# Antibody Fv variants against a Turicimonas RelE/StbE toxin

The target is a RelE/StbE family mRNA interferase toxin from a type II toxin-antitoxin system of Turicimonas. Its modelled binding site combines a helical face with the N-terminal segment and its strand.

Target sequence: MLNLEITNSFKKDLKTCRRRNLDIQKLDYVFQKLLQEEDVSLFKDHALIGNWINHRELHIQSDWLLIYIKTSESIIAVRTGSHADLFETQHH

Starting Fv: VH: QVQLVQSGAEVKKPGSSVKVSCKASGYTFTEFLISWVRQAPGQGLEYLGIIGPRGGLTYYNEKFKGRVTITADKSTSTAYMELSSLRSEDTAVYYCARTEPLSLGDEEVPDVWGQGTMVTVSS VL: DVVMTQSPLSLPVTLGQPASISCRSSQSVNKNSLNVEFYWFQQRPGQSPRRLIYKISNRDSGVPDRFSGSGSGTDFTLKISRVEAEDVGVYYCMQRFAWQYTFGQGTKLEIK

Predicted structure:
Amino acid sequence: MLNLEITNSFKKDLKTCRRRNLDIQKLDYVFQKLLQEEDVSLFKDHALIGNWINHRELHIQSDWLLIYIKTSESIIAVRTGSHADLFETQHH
Amino acid sequence: QVQLVQSGAEVKKPGSSVKVSCKASGYTFTEFLISWVRQAPGQGLEYLGIIGPRGGLTYYNEKFKGRVTITADKSTSTAYMELSSLRSEDTAVYYCARTEPLSLGDEEVPDVWGQGTMVTVSS
Amino acid sequence: DVVMTQSPLSLPVTLGQPASISCRSSQSVNKNSLNVEFYWFQQRPGQSPRRLIYKISNRDSGVPDRFSGSGSGTDFTLKISRVEAEDVGVYYCMQRFAWQYTFGQGTKLEIK
């Protein structure tokens, strides 16, 4: 089984998801799938390119994304939120 | 006064099904997971599966996959565990327990278990 | 698949004496991982299980300070500094990995 690691950016994103009343249990479910290396194709999982080389993206649900890195030992949760949050100018 | 109250004891014949209820009170049902664990007489604890009641997403122990179904009814704050194709080795006390989601952080959350439901499978 | 092995399986103890229960996991617990937690449970005769220790060493509310948990990697220990009559029961270690739980076989503590 893989280990779960998170970035400081992910921690901030998670607070925003909670304020928006998004279903955190669904995020946990997606982590369960990733950590067990189960099939996540139903979440439209795919590799990213360009500035996001070596990252993957999946859709937890409509307009709720997870950006992560998969290594041989870990899932690193990098960002989560809407397309606007993740691909527009960042706020601190 | 957080509580999980389970349905009463059942006696079943082999090949039938049982559905155990677990009614939550004293907290926001949709904020926590509900896990199910059983214990055969004189034996240890055995994990069956878990549900996220808000979305109805489930995970099952592979040993019971195909025989166990876990559901939740948000309107009554009640989780259910159904075990089908019962055998004598399914005789056990069945427990529900409240479980914290991984993403809630390090804050202590009180441990809560149901009182247990004895299911006896005999011909 | 994670296997949790407890030792001993039966533990007779004189009142007021210390007790120690070991648990070995087949998979190392990474302290920096957010998805892996290590727990100790107590089950008194005729009762539901009760969590004593979460995240290796943190006591749950209402758990007496005579209970302590420790360990790292694959080896974990529950200690009771002075056994009391109400400590009779079965003790389980448990490793949570995301939505997956694995219990040890249990250690039956008895007063001799």
């Amino acid at each position: 089984m893989l280990n779960l690691e998170i970035t400081n950016s992910f921690k901030k994103d998670l607070k925003t998801c909670r304020r928006r009343n998004l279903d955190i249990q669904k995020l946990d479910y997606v982590f369960q799938k990733l950590l067990q290396e189960e099939d996540v194709s139903l979440f439209k999982d795919h590799a990213l390119i360009g500035n996001w080389i070596n990252h993957r993206e999946l859709h937890i649900q409509s307009d709720w994304l997870l950006i992560y890195i998969k290594t041989s030992e870990s899932i690193i949760a990098v960002r989560t939120g809407s397309h606007a949050d993740l691909f527009e100018t960042q706020h601190h | 006064q957080v509580q999980l109250v389970q349905s009463g004891a059942e006696v079943k014949k082999p090949g039938s099904s049982v559905k155990v209820s677990c009614k939550a009170s004293g907290y926001t049902f949709t904020e926590f997971l509900i896990s199910w664990v059983r214990q055969a007489p004189g034996q240890g604890l055995e994990y069956l599966g878990i549900i996220g009641p808000r979305g109805g997403l489930t995970y099952y122990n592979e040993k019971f996959k195909g025989r166990v179904t876990i559901t939740a009814d948000k309107s009554t704050s009640t989780a259910y565990m159904e075990l089908s194709s019962l055998r004598s080795e399914d005789t056990a006390v069945y427990y529900c327990a409240r479980t914290e989601p991984l993403s809630l952080g390090d804050e202590e959350v009180p441990d809560v278990w149901g009182q247990g439901t004895m299911v006896t499978v005999s011909s | 698949d994670v296997v949790m092995t407890q030792s001993p399986l039966s533990l007779p103890v004189t009142l007021g004496q210390p007790a120690s229960i070991s648990c070995r996991s087949s998979q190392s617990v990474n302290k920096n991982s957010l998805n892996v937690e290590f727990y100790w449970f107590q089950q008194r005769p005729g009762q539901s299980p009760r969590r004593l220790i979460y995240k290796i060493s943190n006591r749950d509310s209402g758990v007496p300070d005579r209970f302590s948990g420790s360990g790292s990697g694959t080896d974990f220990t529950l200690k009771i500094s002075r056994v009391e009559a109400e400590d009779v029961g079965v003790y389980y270690c448990m490793q949570r990995f995301a939505w997956q739980y694995t219990f040890g076989q249990g250690t039956k503590l008895e007063i001799k």

All structures and outcomes come from computational prediction, and none is confirmed by experiment. Numbering is sequential along each chain, with antibody residues marked VH or VL. Each mutant is made from and compared with the parent, the best design so far.

## VH contacts with the helical face

VH p.Leu102Ile, in CDR-H3, ranks about level with the parent and is not retained. Both residues pack against target Asp28 and hydrogen-bond to it through their backbone, so moving the side-chain branch appears to matter little.

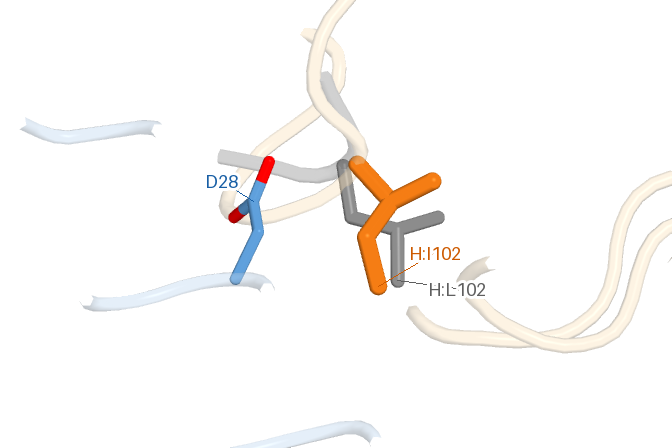
VH p.Leu102Ile beside target Asp28, with the old side chain in gray, the new one in orange and the target in blue. These views use one predicted model apiece and draw its polar contacts as dashes; the text counts only contacts that most of the models share.

VH p.Leu33His, in CDR-H1, is disfavored by the calculation. Histidine rests against target Gln25 as leucine does, but VL Ala98 loses its packing with target Gln32, and VL Gln100 its hydrogen bond to target Gln36. The more polar ring may shift how the Fv sits, although the local contact does not explain the result.

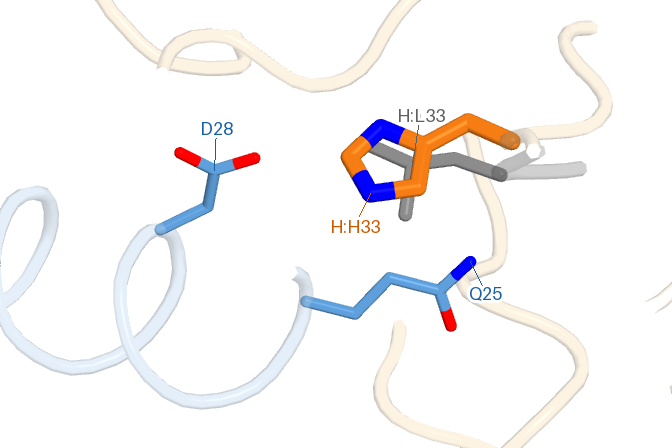
VH p.Leu33His with target Gln25 and Asp28.

## The VL loops and CDR-H2

VL p.Asn35Ala, in CDR-L1, is predicted to bind more tightly and becomes the parent. Asparagine hydrogen-bonds to the backbone of target Leu2 and Leu4 and packs against target Leu4 and Leu35. Alanine keeps only the Leu35 contact, while VL Gln27 now meets target Met1 and VL Phe97 reaches target Gln36. A small nonpolar group may suit these leucines better than an amide, whose hydrogen bonds need not repay the cost of shedding water.

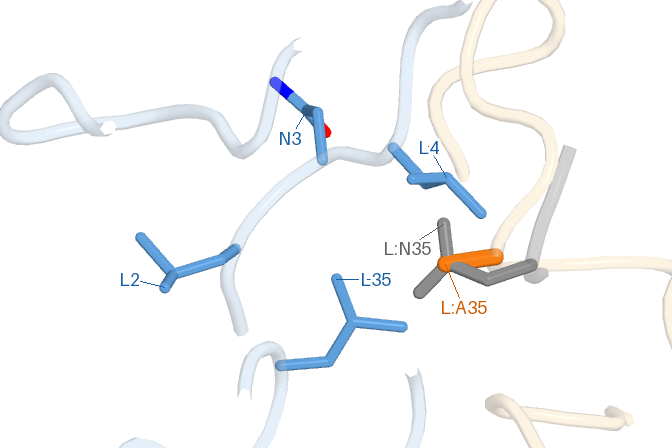
VL p.Asn35Ala with target Leu2, Asn3, Leu4 and Leu35.

VL p.Ala35Trp ranks far lower than the parent. The indole trades target Leu35 for Leu4, Ile6, Phe10 and Phe31, and hydrogen-bonds to target Asp28. However, VL Leu34 loses both its backbone hydrogen bond and its packing with target Leu4, and VL Ser33 leaves target Asn3. The bulky ring seems to gain its contacts by displacing the loop from the strand.

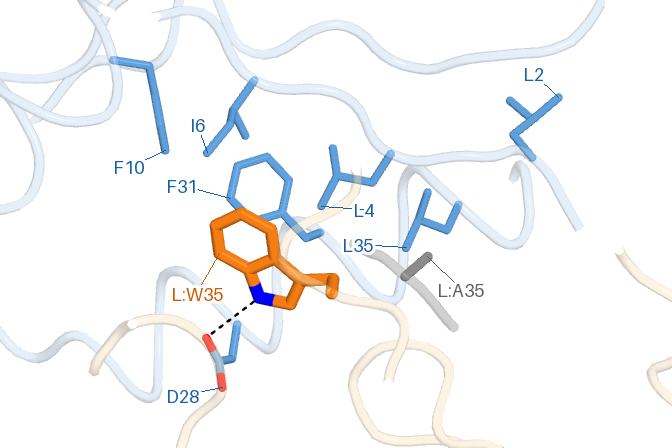
VL p.Ala35Trp among target Leu4, Ile6, Phe10, Asp28, Phe31 and Leu35.

VH p.Arg54Gly, in CDR-H2, is predicted to destabilize the complex greatly. Arginine hydrogen-bonds to target Asn21 and to the backbone of Asn21 and Leu22, and lies against Asn21 and Asp23. Glycine preserves only the backbone hydrogen bond to target Gln25, and VL contacts with target Met1, Leu35 and Gln36 also drop away. The long side chain probably anchors the Fv to this target loop.

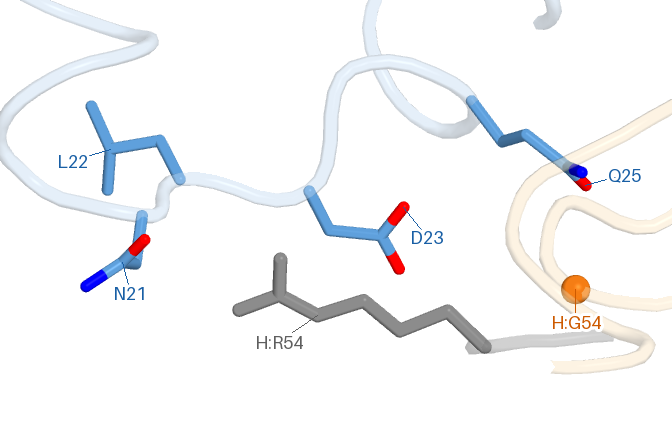
VH p.Arg54Gly with target Asn21, Leu22, Asp23 and Gln25.

With VL p.Ala35Gly, the Fv is predicted to bind more weakly. Removing the methyl group ends the packing against target Leu35, leaving no consistent contact here, and VL Ser33 comes away from target Asn3. New CDR-H3 contacts with target Lys11 and Arg18 do not compensate. Greater loop flexibility may add to the cost.

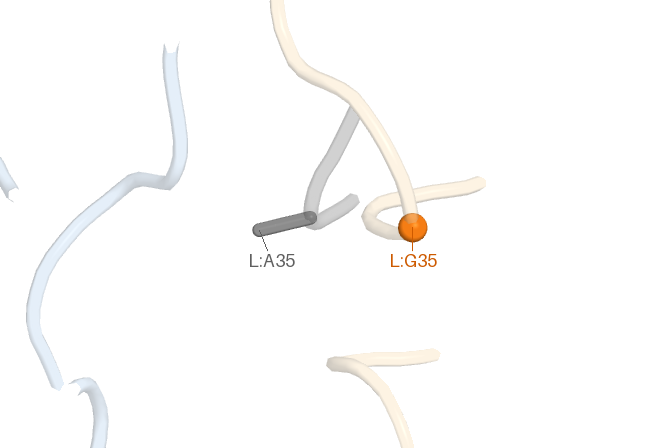
VL p.Ala35Gly, with the parent overlaid on the mutant's pose and no target residue near enough to draw.

VL p.Phe97Val, in CDR-L3, ranks lower. Phenylalanine spans target Met1, Leu35 and Gln36, whereas valine reaches only Met1, and VL Ser33 again loses its packing with target Asn3. The ring's reach appears useful for bridging the target's N-terminus and helix.

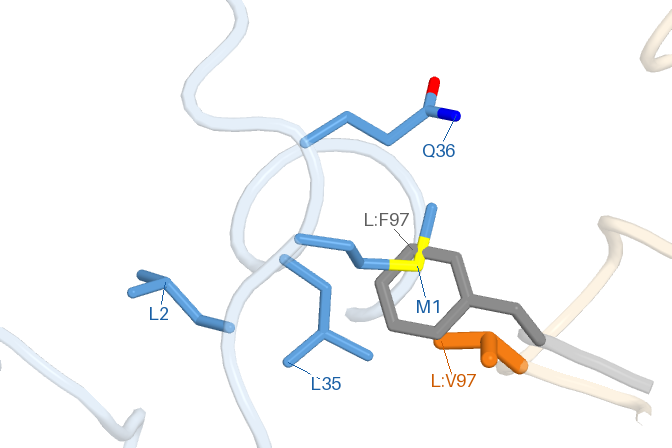
VL p.Phe97Val with target Met1, Leu2, Leu35 and Gln36.

VL p.Ala35Ile is disfavored by the calculation. Isoleucine gives up target Leu35 and only grazes target Leu4, while VL Ser33 and Leu34 both lose their hydrogen bonds to the Leu4 backbone. Despite gains at target Met1 and Arg18, the branched side chain seems to disturb the pairing of loop and strand.

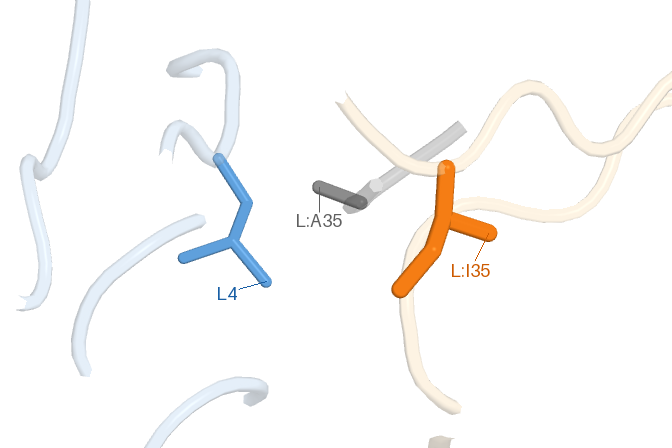
VL p.Ala35Ile beside target Leu4, with the parent overlaid on the mutant's pose.

VL p.Ala35Val is predicted to bind much more weakly. Valine contacts target Leu4 in place of Leu35, and VL Leu34 loses both its packing and its backbone hydrogen bond with Leu4, as in the tryptophan mutant. CDR-H3 picks up target Leu14, Arg18 and Gln25, suggesting a shifted pose. Since the larger isoleucine costs less, size alone cannot explain the penalty.

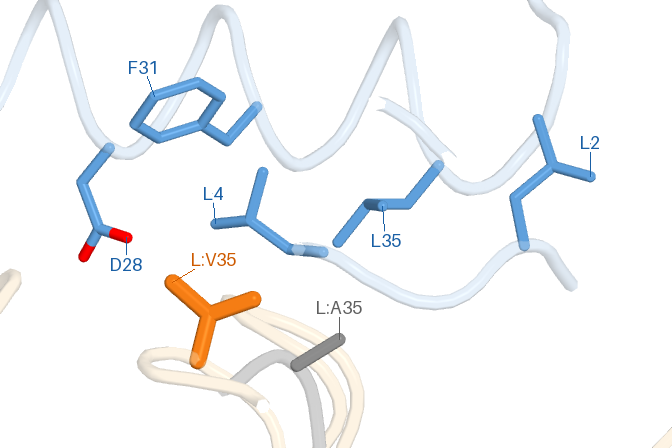
VL p.Ala35Val with target Leu2, Leu4, Asp28, Phe31 and Leu35.

VL p.Ala35Tyr ranks lower, so alanine stays. Tyrosine leaves target Leu35 to pack against Leu4, Asp28 and Phe31, and hydrogen-bonds to Asp28. Meanwhile, VL Leu34 stops packing against target Leu4, VL Phe97 loses target Leu35, and VH Phe32 loses its hydrogen bond to target Gln25. Again, a large ring appears to make room at the expense of existing contacts.

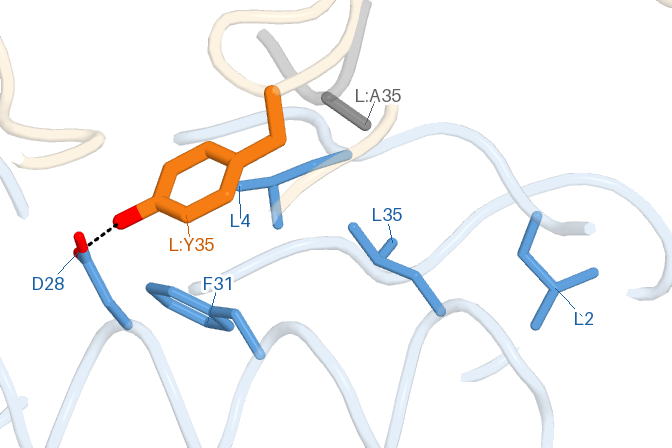
VL p.Ala35Tyr with target Leu2, Leu4, Asp28, Phe31 and Leu35.

VL p.Leu34Ile, in CDR-L1, is predicted to destabilize the complex. Isoleucine still touches target Ile6 but lacks leucine's packing and backbone hydrogen bond with target Leu4. VL Ala35 and Phe97 also part from target Leu35. Branching next to the backbone may hinder the loop's approach to the strand, and a new hydrogen bond from VL Asn30 to target Glu5 does not offset the losses.

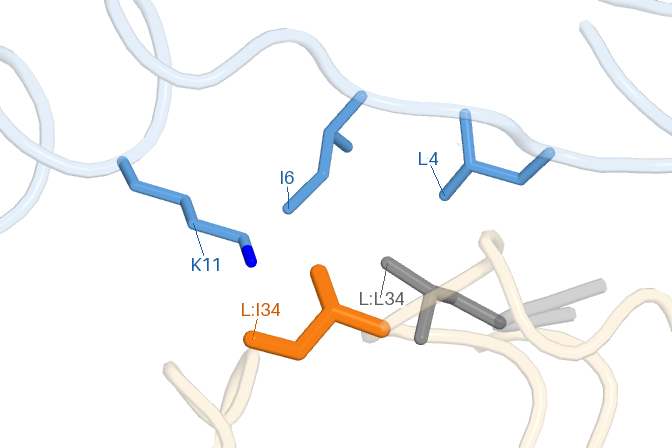
VL p.Leu34Ile with target Leu4, Ile6 and Lys11.

VH p.Gly52Val, in CDR-H2, is strongly disfavored by the calculation. Glycine only brushes target Gln25, and the mutant cannot be placed reliably on the target, so its contacts offer no explanation. There may be no room for a side chain, or the loop may need a conformation that glycine adopts more easily.

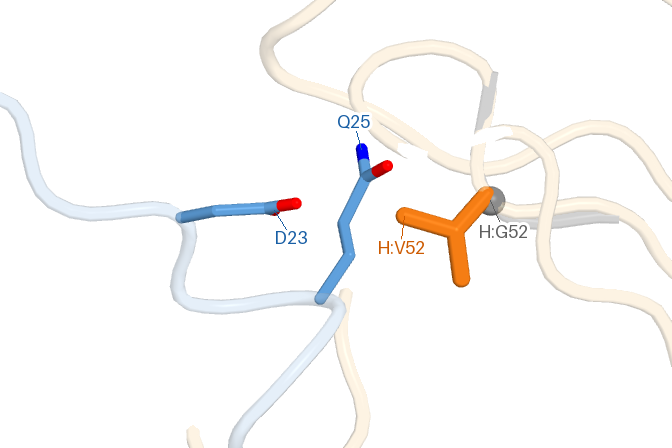
VH p.Gly52Val near target Asp23 and Gln25, with the mutant overlaid on the parent's pose.

## The VH loops along the target helices

VH p.Pro101Met, in CDR-H3, ranks higher and is carried forward alongside VL Ala35. Proline makes only marginal contact with target Asp28, whereas methionine lies against Ile24, Gln25 and Asp28. Its long, flexible, nonpolar side chain plausibly fills space along the helix that the proline ring cannot reach.

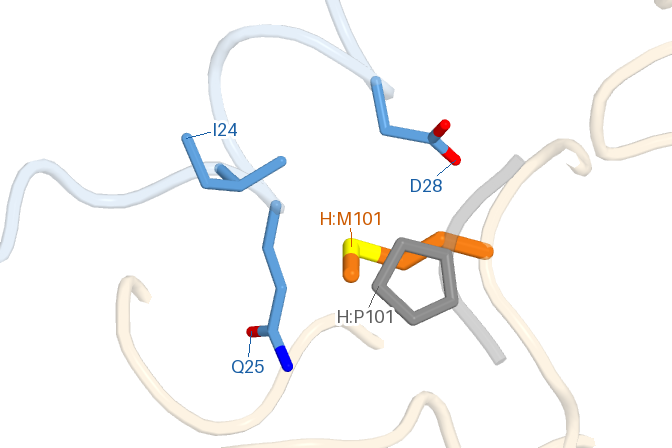
VH p.Pro101Met with target Ile24, Gln25 and Asp28.

VH p.Tyr59Gln, in CDR-H2, leaves predicted binding essentially unchanged, and tyrosine stays. Glutamine keeps the packing against target Gln32 and adds a hydrogen bond to it. That bond may merely replace ones that both amides would otherwise make with water.

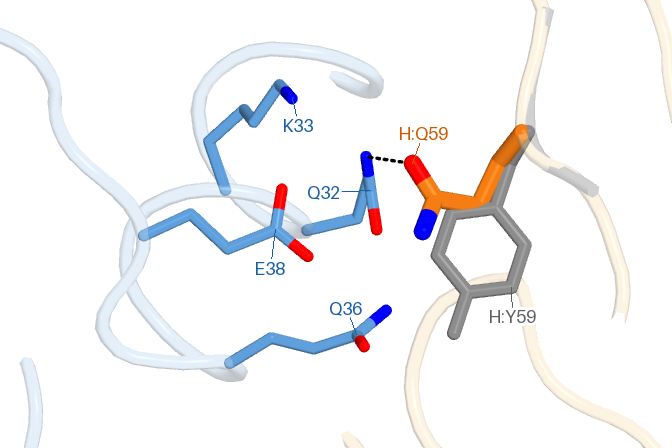
VH p.Tyr59Gln with target Gln32, Lys33, Gln36 and Glu38.

VH p.Leu57Met, also in CDR-H2, is about neutral in the calculation and is not kept. Either residue rests against target Lys26 and Tyr29, suggesting that this patch accepts similarly sized nonpolar side chains of different shape.

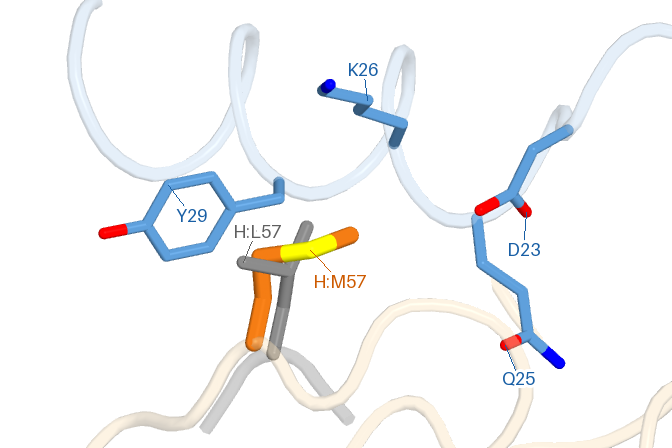
VH p.Leu57Met with target Asp23, Gln25, Lys26 and Tyr29.

VH p.Phe32Gln, in CDR-H1, ranks about the same as the parent, which remains in place. The backbone hydrogen bond to target Gln25 gives way to a glancing contact. Neither that bond nor the aromatic ring seems essential, perhaps because other VH residues also engage Gln25.

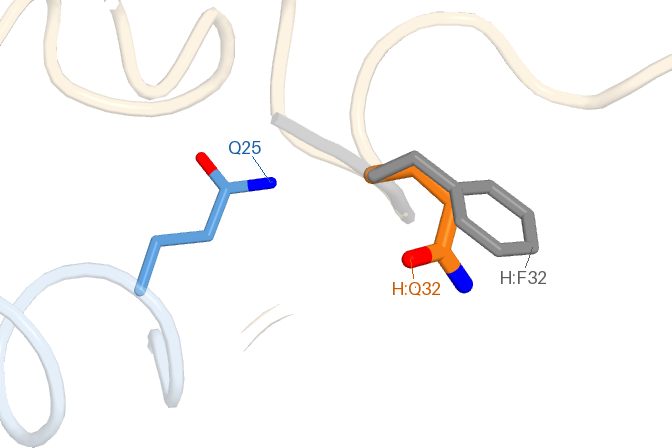
VH p.Phe32Gln beside target Gln25.

VH p.Ser103Val, in CDR-H3, is predicted to stabilize the complex and is adopted. Serine has no persistent target contact, but valine packs against target Leu14 and Phe31, and its backbone hydrogen-bonds to target Asp28. Neighboring VH Leu104 moves from target Leu14 to Arg18. A nonpolar side chain probably seats the loop on a hydrophobic patch poorly matched by serine's hydroxyl.

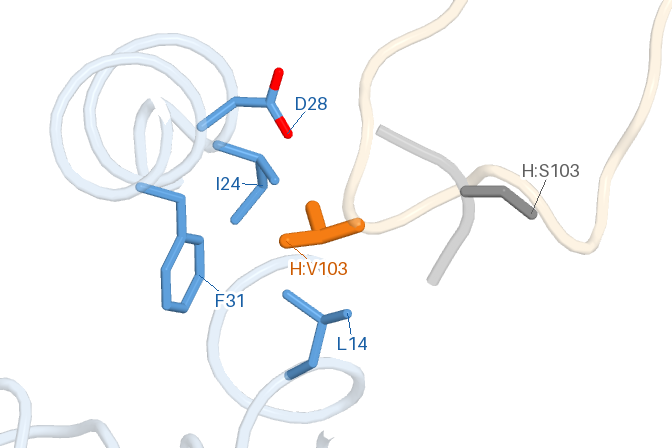
VH p.Ser103Val with target Leu14, Ile24, Asp28 and Phe31, the parent overlaid on the mutant's pose.

## The interface as a whole

The best design of the series combines VL p.Asn35Ala, VH p.Pro101Met and VH p.Ser103Val. It ranks far higher than the starting Fv, and its interface is predicted with confidence.

Final Fv: VH: QVQLVQSGAEVKKPGSSVKVSCKASGYTFTEFLISWVRQAPGQGLEYLGIIGPRGGLTYYNEKFKGRVTITADKSTSTAYMELSSLRSEDTAVYYCARTEMLVLGDEEVPDVWGQGTMVTVSS VL: DVVMTQSPLSLPVTLGQPASISCRSSQSVNKNSLAVEFYWFQQRPGQSPRRLIYKISNRDSGVPDRFSGSGSGTDFTLKISRVEAEDVGVYYCMQRFAWQYTFGQGTKLEIK

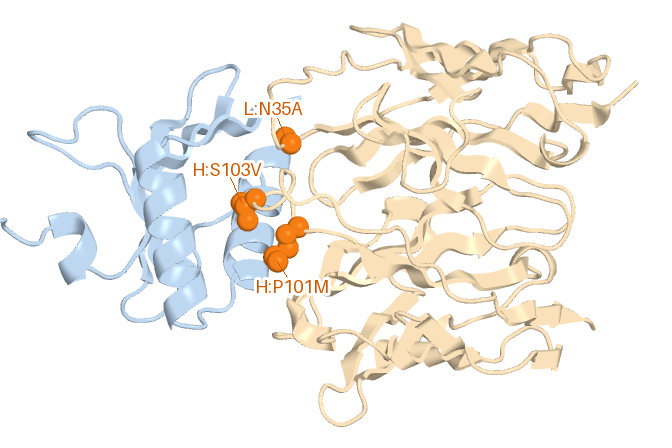
The final complex, with the target in pale blue, the Fv in pale orange and side chains that differ from the start as orange spheres.

On the target helices, the predictions favor nonpolar CDR-H3 side chains: methionine at VH 101 against target Ile24, Gln25 and Asp28, and valine at VH 103 against target Leu14 and Phe31, with the loop's backbone hydrogen-bonding to Asp28. They also favor arginine at VH 54 for the target's Asn21 loop, glycine at VH 52 and leucine over histidine at VH 33. VH positions 32, 57, 59 and 102 each tolerate the one alternative tested.

At the target's N-terminus, the predictions favor VL Leu34 paired with the backbone of target Leu4, a small nonpolar alanine at VL 35, and an aromatic VL Phe97 spanning target Met1, Leu35 and Gln36. They argue against shortening VH Arg54 or VL Phe97, placing β-branched residues at VH 52, VL 34 or VL 35, and using glycine, asparagine or a large ring at VL 35. Added contacts are disfavored when they come at the expense of CDR-L1's fit to the strand.